The target was a glycosyl transferase family 28 C-terminal domain-containing protein from Archaea.

Target sequence: MKIFATLGTHPQPMDRLLEKLDELAGKGRLGKESDLFAQTGSCTHHPINFESKALLEARELEQRIKWADLVISHGGAGSIIHALRLKKKLIVVPRLERFGEHTDSHQVELAKAMERENKAIVVYGMDRLEQAIKDAAKFKPNLDSTRKDLVKAVKACLGPKGLGYGLGCGLG

Starting nanobody (VHH), numbered sequentially: QVQLVESGGGLVRTGGSLRLSCAASGSVSSILSAKWYRQAPGLQREWIATIYLGDYTDYASSVEGRFTGSRENEETVYLYLNNLEPEDTAVYYCEVRLKGSPPRYWGQGTQVTVSS

Backbone model:
């Protein structure tokens, strides 16, 4: 199983996810034939059990999502939209304020909406990540026409500048 | 102890092809990635390709479409050099990362010479 993980480009690192992925890969817990690549952003952990790159250009990001069977996303709207458009199995691990990973709740609200609509598996705690990866192999996401409505709702949550109207993604 | 060996170089005519090999041996885990470089006489070392696991290869623009990377197994990668030109004459080097190992490993290089 080809896995692409993205930690985004936020100035706040999300090392808890990167470290857990490195642990699982080193213990062979990602599956016998799993290949993992990660965009690490501002993370300070340097994985030794899979390859990574801090920043990807837009075309590299798209190529990695196309390459992947499973996308693990930090909850950023951009990576979620790309994964859904390419009909990829998706795990969302939203950035959380209590870990100093961001200061607003838009990504958490988007993750909740994705979970309610059965479009992604959502993981909040790292103790659940291994099981979520195993479950992803058999996950049948809802990819119906509502994808256009989900994309519109995500854009509305971000607003024209990504601020100002960032009231959370209550997709209902 | 890890040993890294490049091979497959040689003398070839313009338009010819070669297959370069980069093989890790010893107490070796899987290759995570293999970077290919080349160095022509009097020039700086040039990155030309990175071969990742899972059938993914990045190429420098100078070789894209002519060179193809592939993985043979967990310890060996290939770089296929096609439509070779005299400007491709260089020593070709492979640098690898191994799973679970922080160091990067380099080989001694393999000479490619393209004649007119």

All structures and effects on binding came from computation, not experiment.

## Variant 1: Tyr56→Phe

Binder Tyr56, in CDR2, lay against the target's helical Gln63, Arg64 and Trp67 and hydrogen-bonded to Gln63. With Tyr56→Phe, the variant scored below the starting sequence. No reliable pose emerged, so losing the hydroxyl's hydrogen bond was only a possible cause in this background.

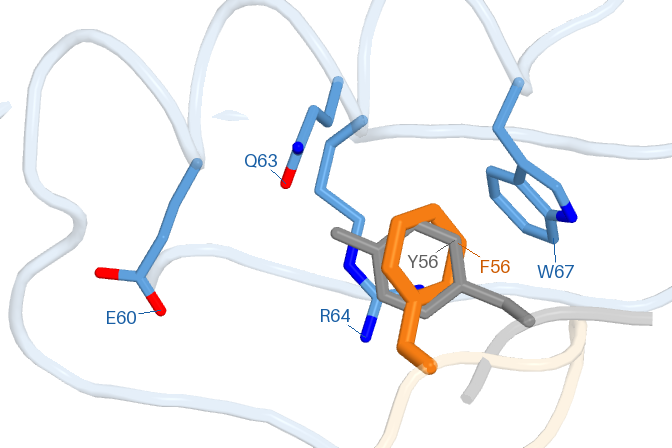
Tyr56→Phe, with the old side chain gray, the new one orange, and target Glu60, Gln63, Arg64 and Trp67 blue. Each close-up shows one of several predicted models, with close polar atoms joined by dashes; a bond that most other predictions lack is treated as absent in the text.

## Variant 2: Leu53→Ile + Tyr56→Asp + Gly100→Pro

Besides Tyr56, these changes replaced binder Leu53, which touched target Asp35, and CDR3's Gly100, whose backbone hydrogen-bonded to target Ile48 and Asn49. They were predicted to destabilize the complex greatly, and the binder could not be placed with confidence. Aspartate removed an aromatic surface and proline lacks a backbone NH; either may have contributed.

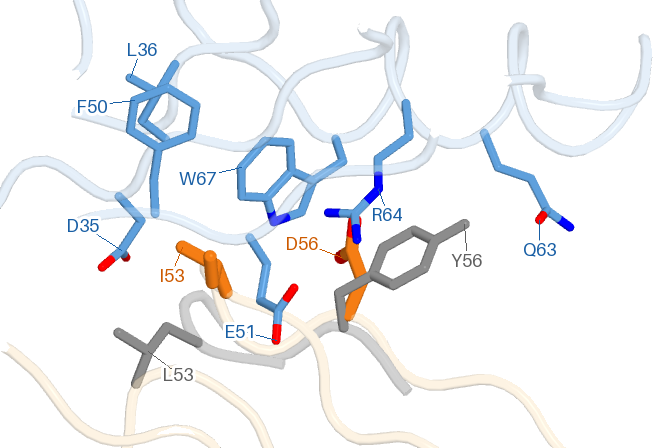
Tyr56→Asp + Leu53→Ile, overlaid on the earlier pose, with target Asp35, Leu36, Phe50, Glu51, Gln63, Arg64 and Trp67.

## Variant 3: Pro102→Leu

In CDR3, Pro102 only grazed Ile48 in a target loop. Pro102→Leu scored above the start, and this variant became the parent sequence. Leucine settled against Ile48, suggesting that its longer reach made a useful hydrophobic contact.

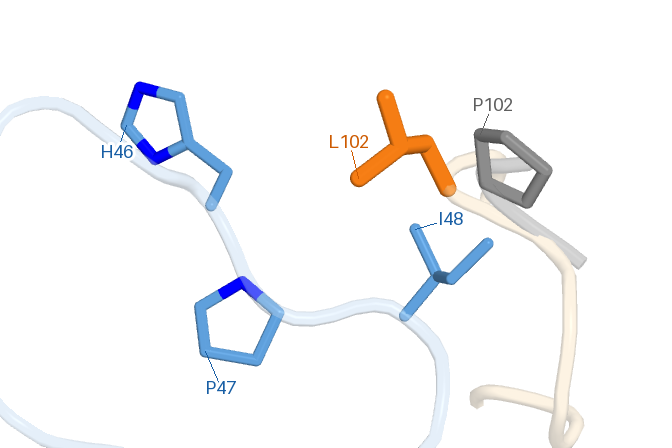
Pro102→Leu beside target His46, Pro47 and Ile48.

## Variant 4: Tyr52→Ile + Gly100→Leu + Ser101→Pro

Binder Tyr52 rested on the target's strand residues Phe37 and Glu51, while Gly100 shared a backbone hydrogen bond with target Ile48, which Ser101 brushed. The variant was far inferior to the parent sequence by the score. Its pose was uncertain, but loss of the ring or distortion of the CDR3 backbone could have been responsible.

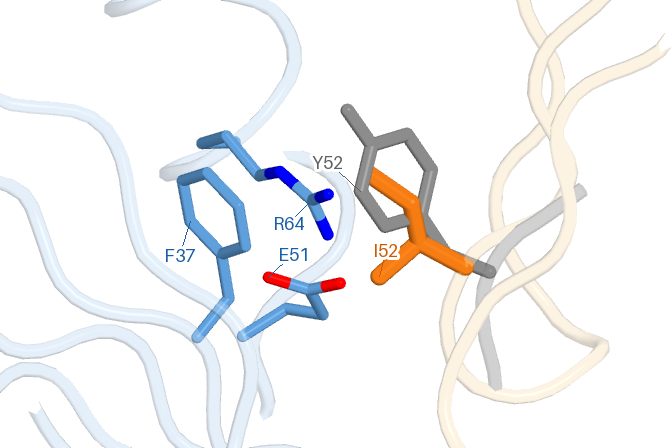
Tyr52→Ile, overlaid on the earlier pose, with target Phe37, Glu51 and Arg64.

## Variant 5: Asp55→Glu + Lys99→Tyr + Leu102→Gln

Binder Asp55 had no stable partner, Lys99 hydrogen-bonded to the target's Ala25 backbone and touched Asn49, and Leu102 contacted target Ile48. Together the replacements scored far below the parent sequence. No dependable structure resulted, though disruption of two CDR3 contacts was a plausible cause.

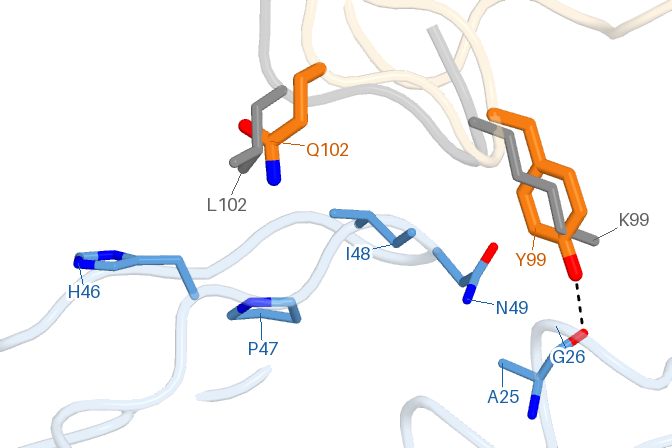
Lys99→Tyr + Leu102→Gln with target Ala25, Gly26 and His46 through Asn49.

## Variant 6: Leu53→Tyr

Binder Leu53 sat against Asp35 on a target strand. Tyrosine there was predicted to destabilize the complex. It still touched Asp35, and the binder gained an Asp55 salt bridge to target Lys2 and a Leu32 contact with target Glu51. However, binder Gly54 lost its backbone hydrogen bonds to target Asp35 and Trp67, perhaps because the bulky ring shifted CDR2.

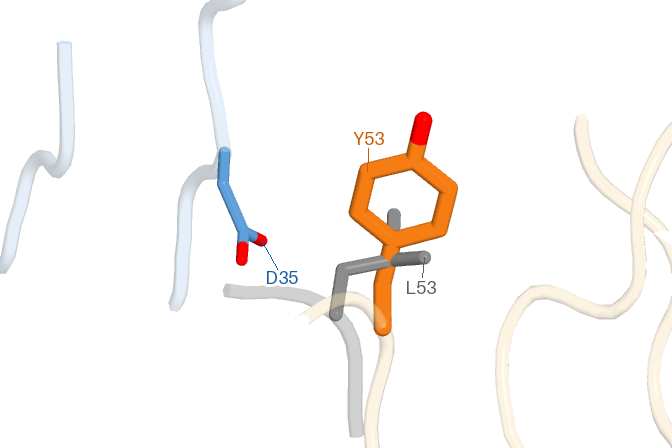
Leu53→Tyr next to target Asp35.

## Variant 7: Tyr56→Trp + Leu102→Asp

Binder Tyr56 had engaged the target helix, and Leu102 the target's Ile48. This pair of changes scored below the parent sequence. Tryptophan kept the helix packing without the Gln63 hydrogen bond, while aspartate traded the Ile48 contact for a hydrogen bond to target His46. Either loss may have outweighed that new bond.

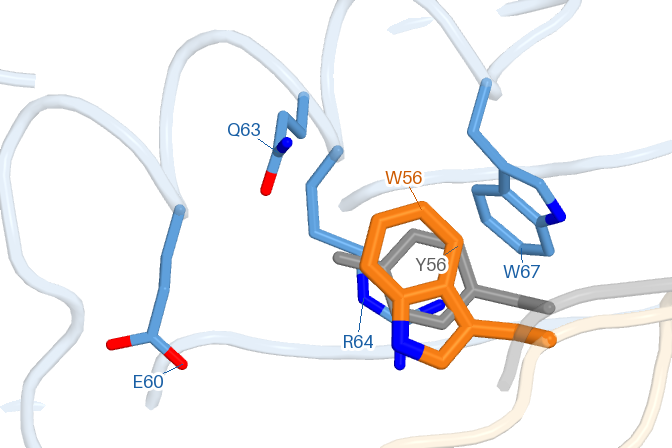
Tyr56→Trp with target Glu60, Gln63, Arg64 and Trp67.

## Variant 8: Leu53→Arg + Tyr56→Phe + Asp58→Leu

In CDR2, Leu53 touched target Asp35, Tyr56 lay on the helix, and Asp58 sat near the similarly charged target Glu60. The combination was predicted to stabilize the complex greatly and became the parent sequence.

Arg53 formed a salt bridge with Asp35, Phe56 retained the helix packing, and Leu58 rested against Glu60. Adding an attraction and removing a repulsion probably suited this acidic surface, although neither was tested alone. Tyr56→Phe had lowered the score by itself, so its cost was either offset or dependent on its neighbours.

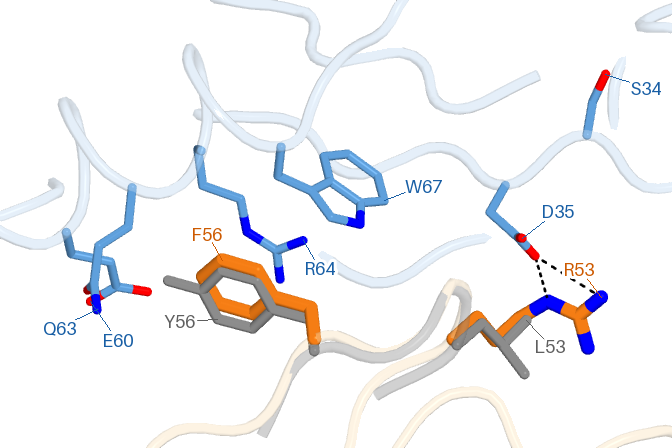
Tyr56→Phe + Leu53→Arg with target Ser34, Asp35, Glu60, Gln63, Arg64 and Trp67.

## Variant 9: Ser33→Gly + Gly54→Leu + Ser101→Asp

CDR1's Ser33 hydrogen-bonded to target Glu51, the binder's Gly54 backbone bonded to target Trp67, and Ser101 skimmed target Ile48. The variant scored far below the parent sequence. Leu54 kept the Trp67 bond and added contacts with target Lys2, Ser34 and Asp35, while Asp101 remained peripheral. Gly33 hardly reached Glu51, so the missing serine hydroxyl may have cost more than the added contacts supplied.

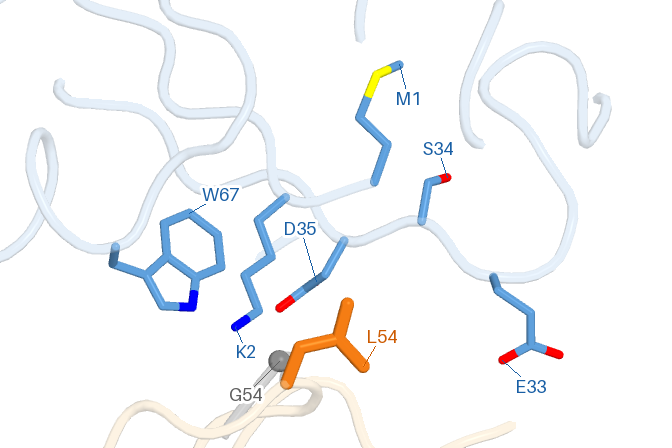
Gly54→Leu among target Met1, Lys2, Glu33, Ser34, Asp35 and Trp67.

## Variant 10: Thr57→Val + Pro103→Glu

Neither Thr57 in CDR2 nor Pro103 in CDR3 consistently touched the target. Replacing both was superior by the score, and the variant became the parent sequence. The new residues also lacked lasting target contacts, so the interface did not explain the gain.

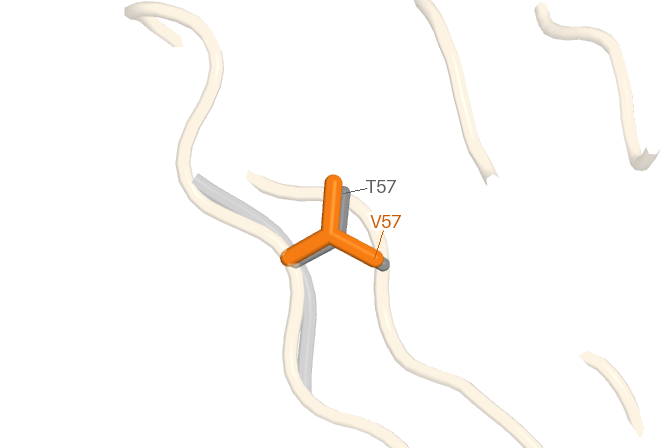
Thr57→Val, with no target residue near enough to draw.

## Variant 11: Lys99→His

Binder Lys99 hydrogen-bonded to the backbone of target Ala25 and lay along Asn49. Lys99→His was inferior to the parent sequence by the score. Histidine touched Asn49 and hydrogen-bonded to it, but the Ala25 bond disappeared, suggesting that lysine's length or charge mattered.

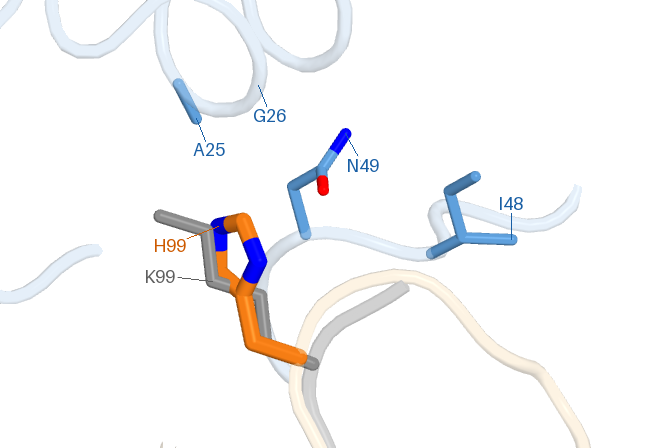
Lys99→His with target Ala25, Gly26, Ile48 and Asn49.

## Variant 12: Gly54→Ala + Phe56→Leu + Ser101→Gly

The binder's Gly54 backbone bonded to target Asp35 and Trp67, Phe56 covered the helix, and Ser101 lightly touched target Ile48. A large destabilization of the complex was predicted, with no trustworthy pose. CDR2 may have depended on glycine's backbone freedom or the aromatic ring, but the effects could not be separated.

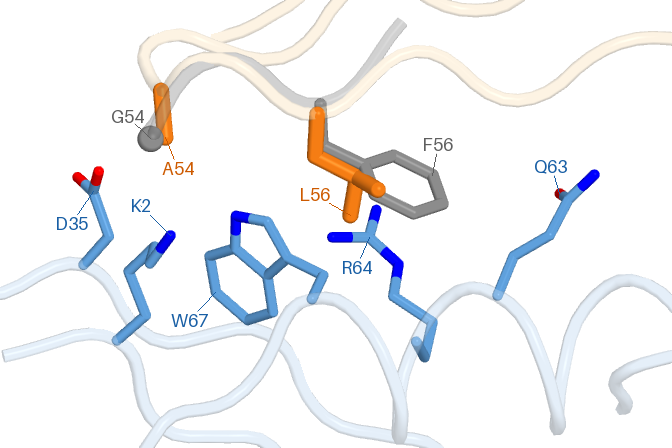
Phe56→Leu + Gly54→Ala with target Lys2, Asp35, Gln63, Arg64 and Trp67.

## Variant 13: Leu58→Asp + Leu98→Phe + Ser101→Thr

Binder Leu58 contacted target Glu60, whereas Leu98 and Ser101 only brushed target Ile48. This variant scored below the parent sequence. Asp58 gained a salt bridge to target Lys53 but again put negative charge near Glu60, and Phe98 and Thr101 stayed marginal. Binder Gly54 and Lys99 also lost their hydrogen bonds to target Trp67 and Ala25, respectively. Both the repulsion and those losses may have contributed.

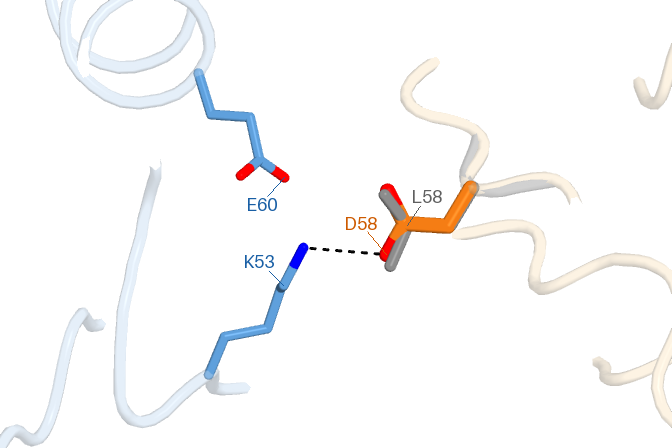
Leu58→Asp with target Lys53 and Glu60, the old binder overlaid on the new pose.

## Variant 14: Arg53→Leu + Gly54→Met + Lys99→Ala

On the binder, Arg53 paired with target Asp35, Gly54 bonded to target Asp35 and Trp67, and Lys99 reached target Ala25 and Asn49. Changing all three put the score far below that of the parent sequence. The binding geometry was unresolved; removing two positive side chains or crowding the glycine site could have been to blame.

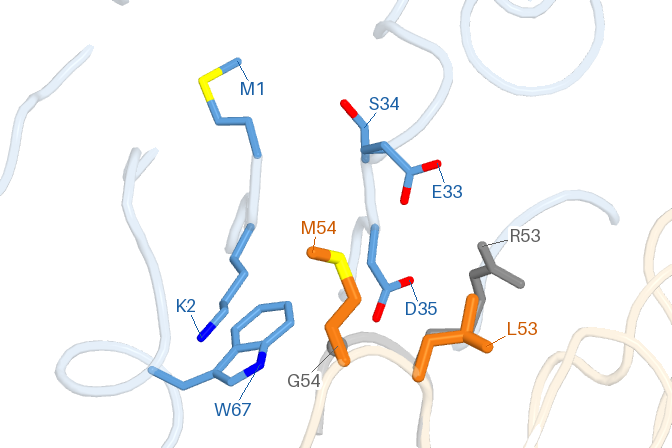
Gly54→Met + Arg53→Leu with target Met1, Lys2, Glu33, Ser34, Asp35 and Trp67.

## Variant 15: Tyr52→Trp + Arg53→Leu + Leu58→Lys

Binder Tyr52 lay on target Phe37 and Glu51, Arg53 bridged to target Asp35, and Leu58 met target Glu60. By the score, the variant was far inferior to the parent sequence. Trp52 kept both partners, but Leu53 touched Asp35 without a salt bridge. Lys58 paired with Glu60 while approaching the positive target Lys53. The lost bridge and new repulsion were plausible causes, though the larger ring could not be excluded.

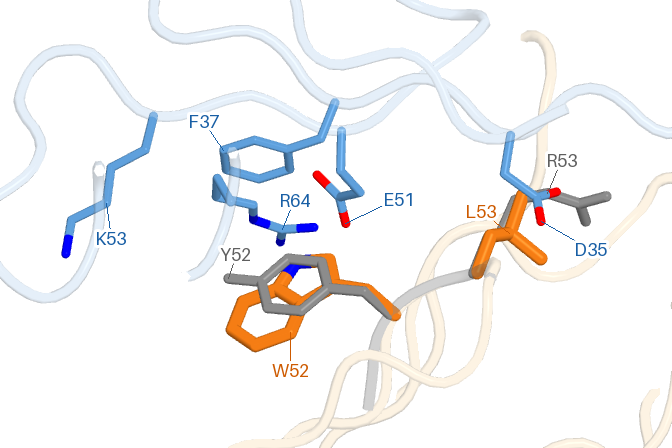
Tyr52→Trp + Arg53→Leu with target Asp35, Phe37, Glu51, Lys53 and Arg64.

## Final design

Variant 10 was the best overall, carrying Leu53→Arg + Tyr56→Phe + Thr57→Val + Asp58→Leu + Pro102→Leu + Pro103→Glu. It scored far above the start, and its interface was modelled with confidence.

Final sequence: QVQLVESGGGLVRTGGSLRLSCAASGSVSSILSAKWYRQAPGLQREWIATIYRGDFVLYASSVEGRFTGSRENEETVYLYLNNLEPEDTAVYYCEVRLKGSLERYWGQGTQVTVSS

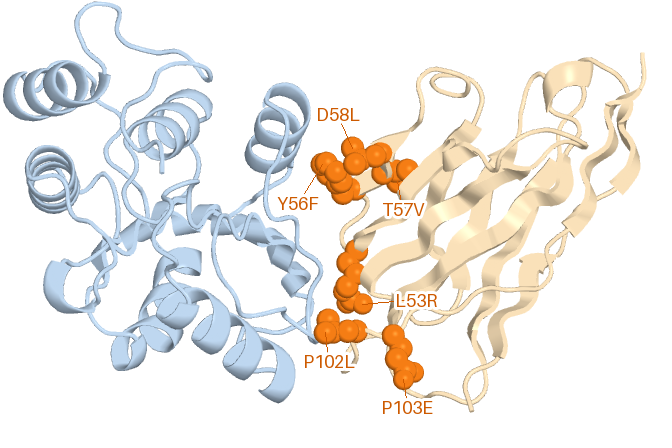
The final complex, with the target pale blue, the binder pale orange and side chains differing from the start as orange spheres.

## What the predictions favored

In CDR2, the predictions favored arginine at 53 opposite target Asp35, an aromatic ring at 56 against target Gln63, Arg64 and Trp67, and neutral leucine at 58. Either charge tried at 58 met a like charge, on target Glu60 or Lys53. Binder Tyr52 and Ser33 were retained around target Glu51, which also formed a salt bridge with the untested binder Arg97.

In CDR3, they favored lysine at 99, long enough to reach the target's Ala25 backbone, and hydrophobic leucine at 102 against target Ile48 and His46. Binder Val57 and Glu103 helped as a pair, for no evident structural reason.

The predictions argued against tyrosine at 53, histidine at 99, non-aromatic residues at 56, polar residues at 102, and replacing the backbone-bonding Gly54 or Gly100. Only the first two were isolated by single changes; the other cautions came from combinations.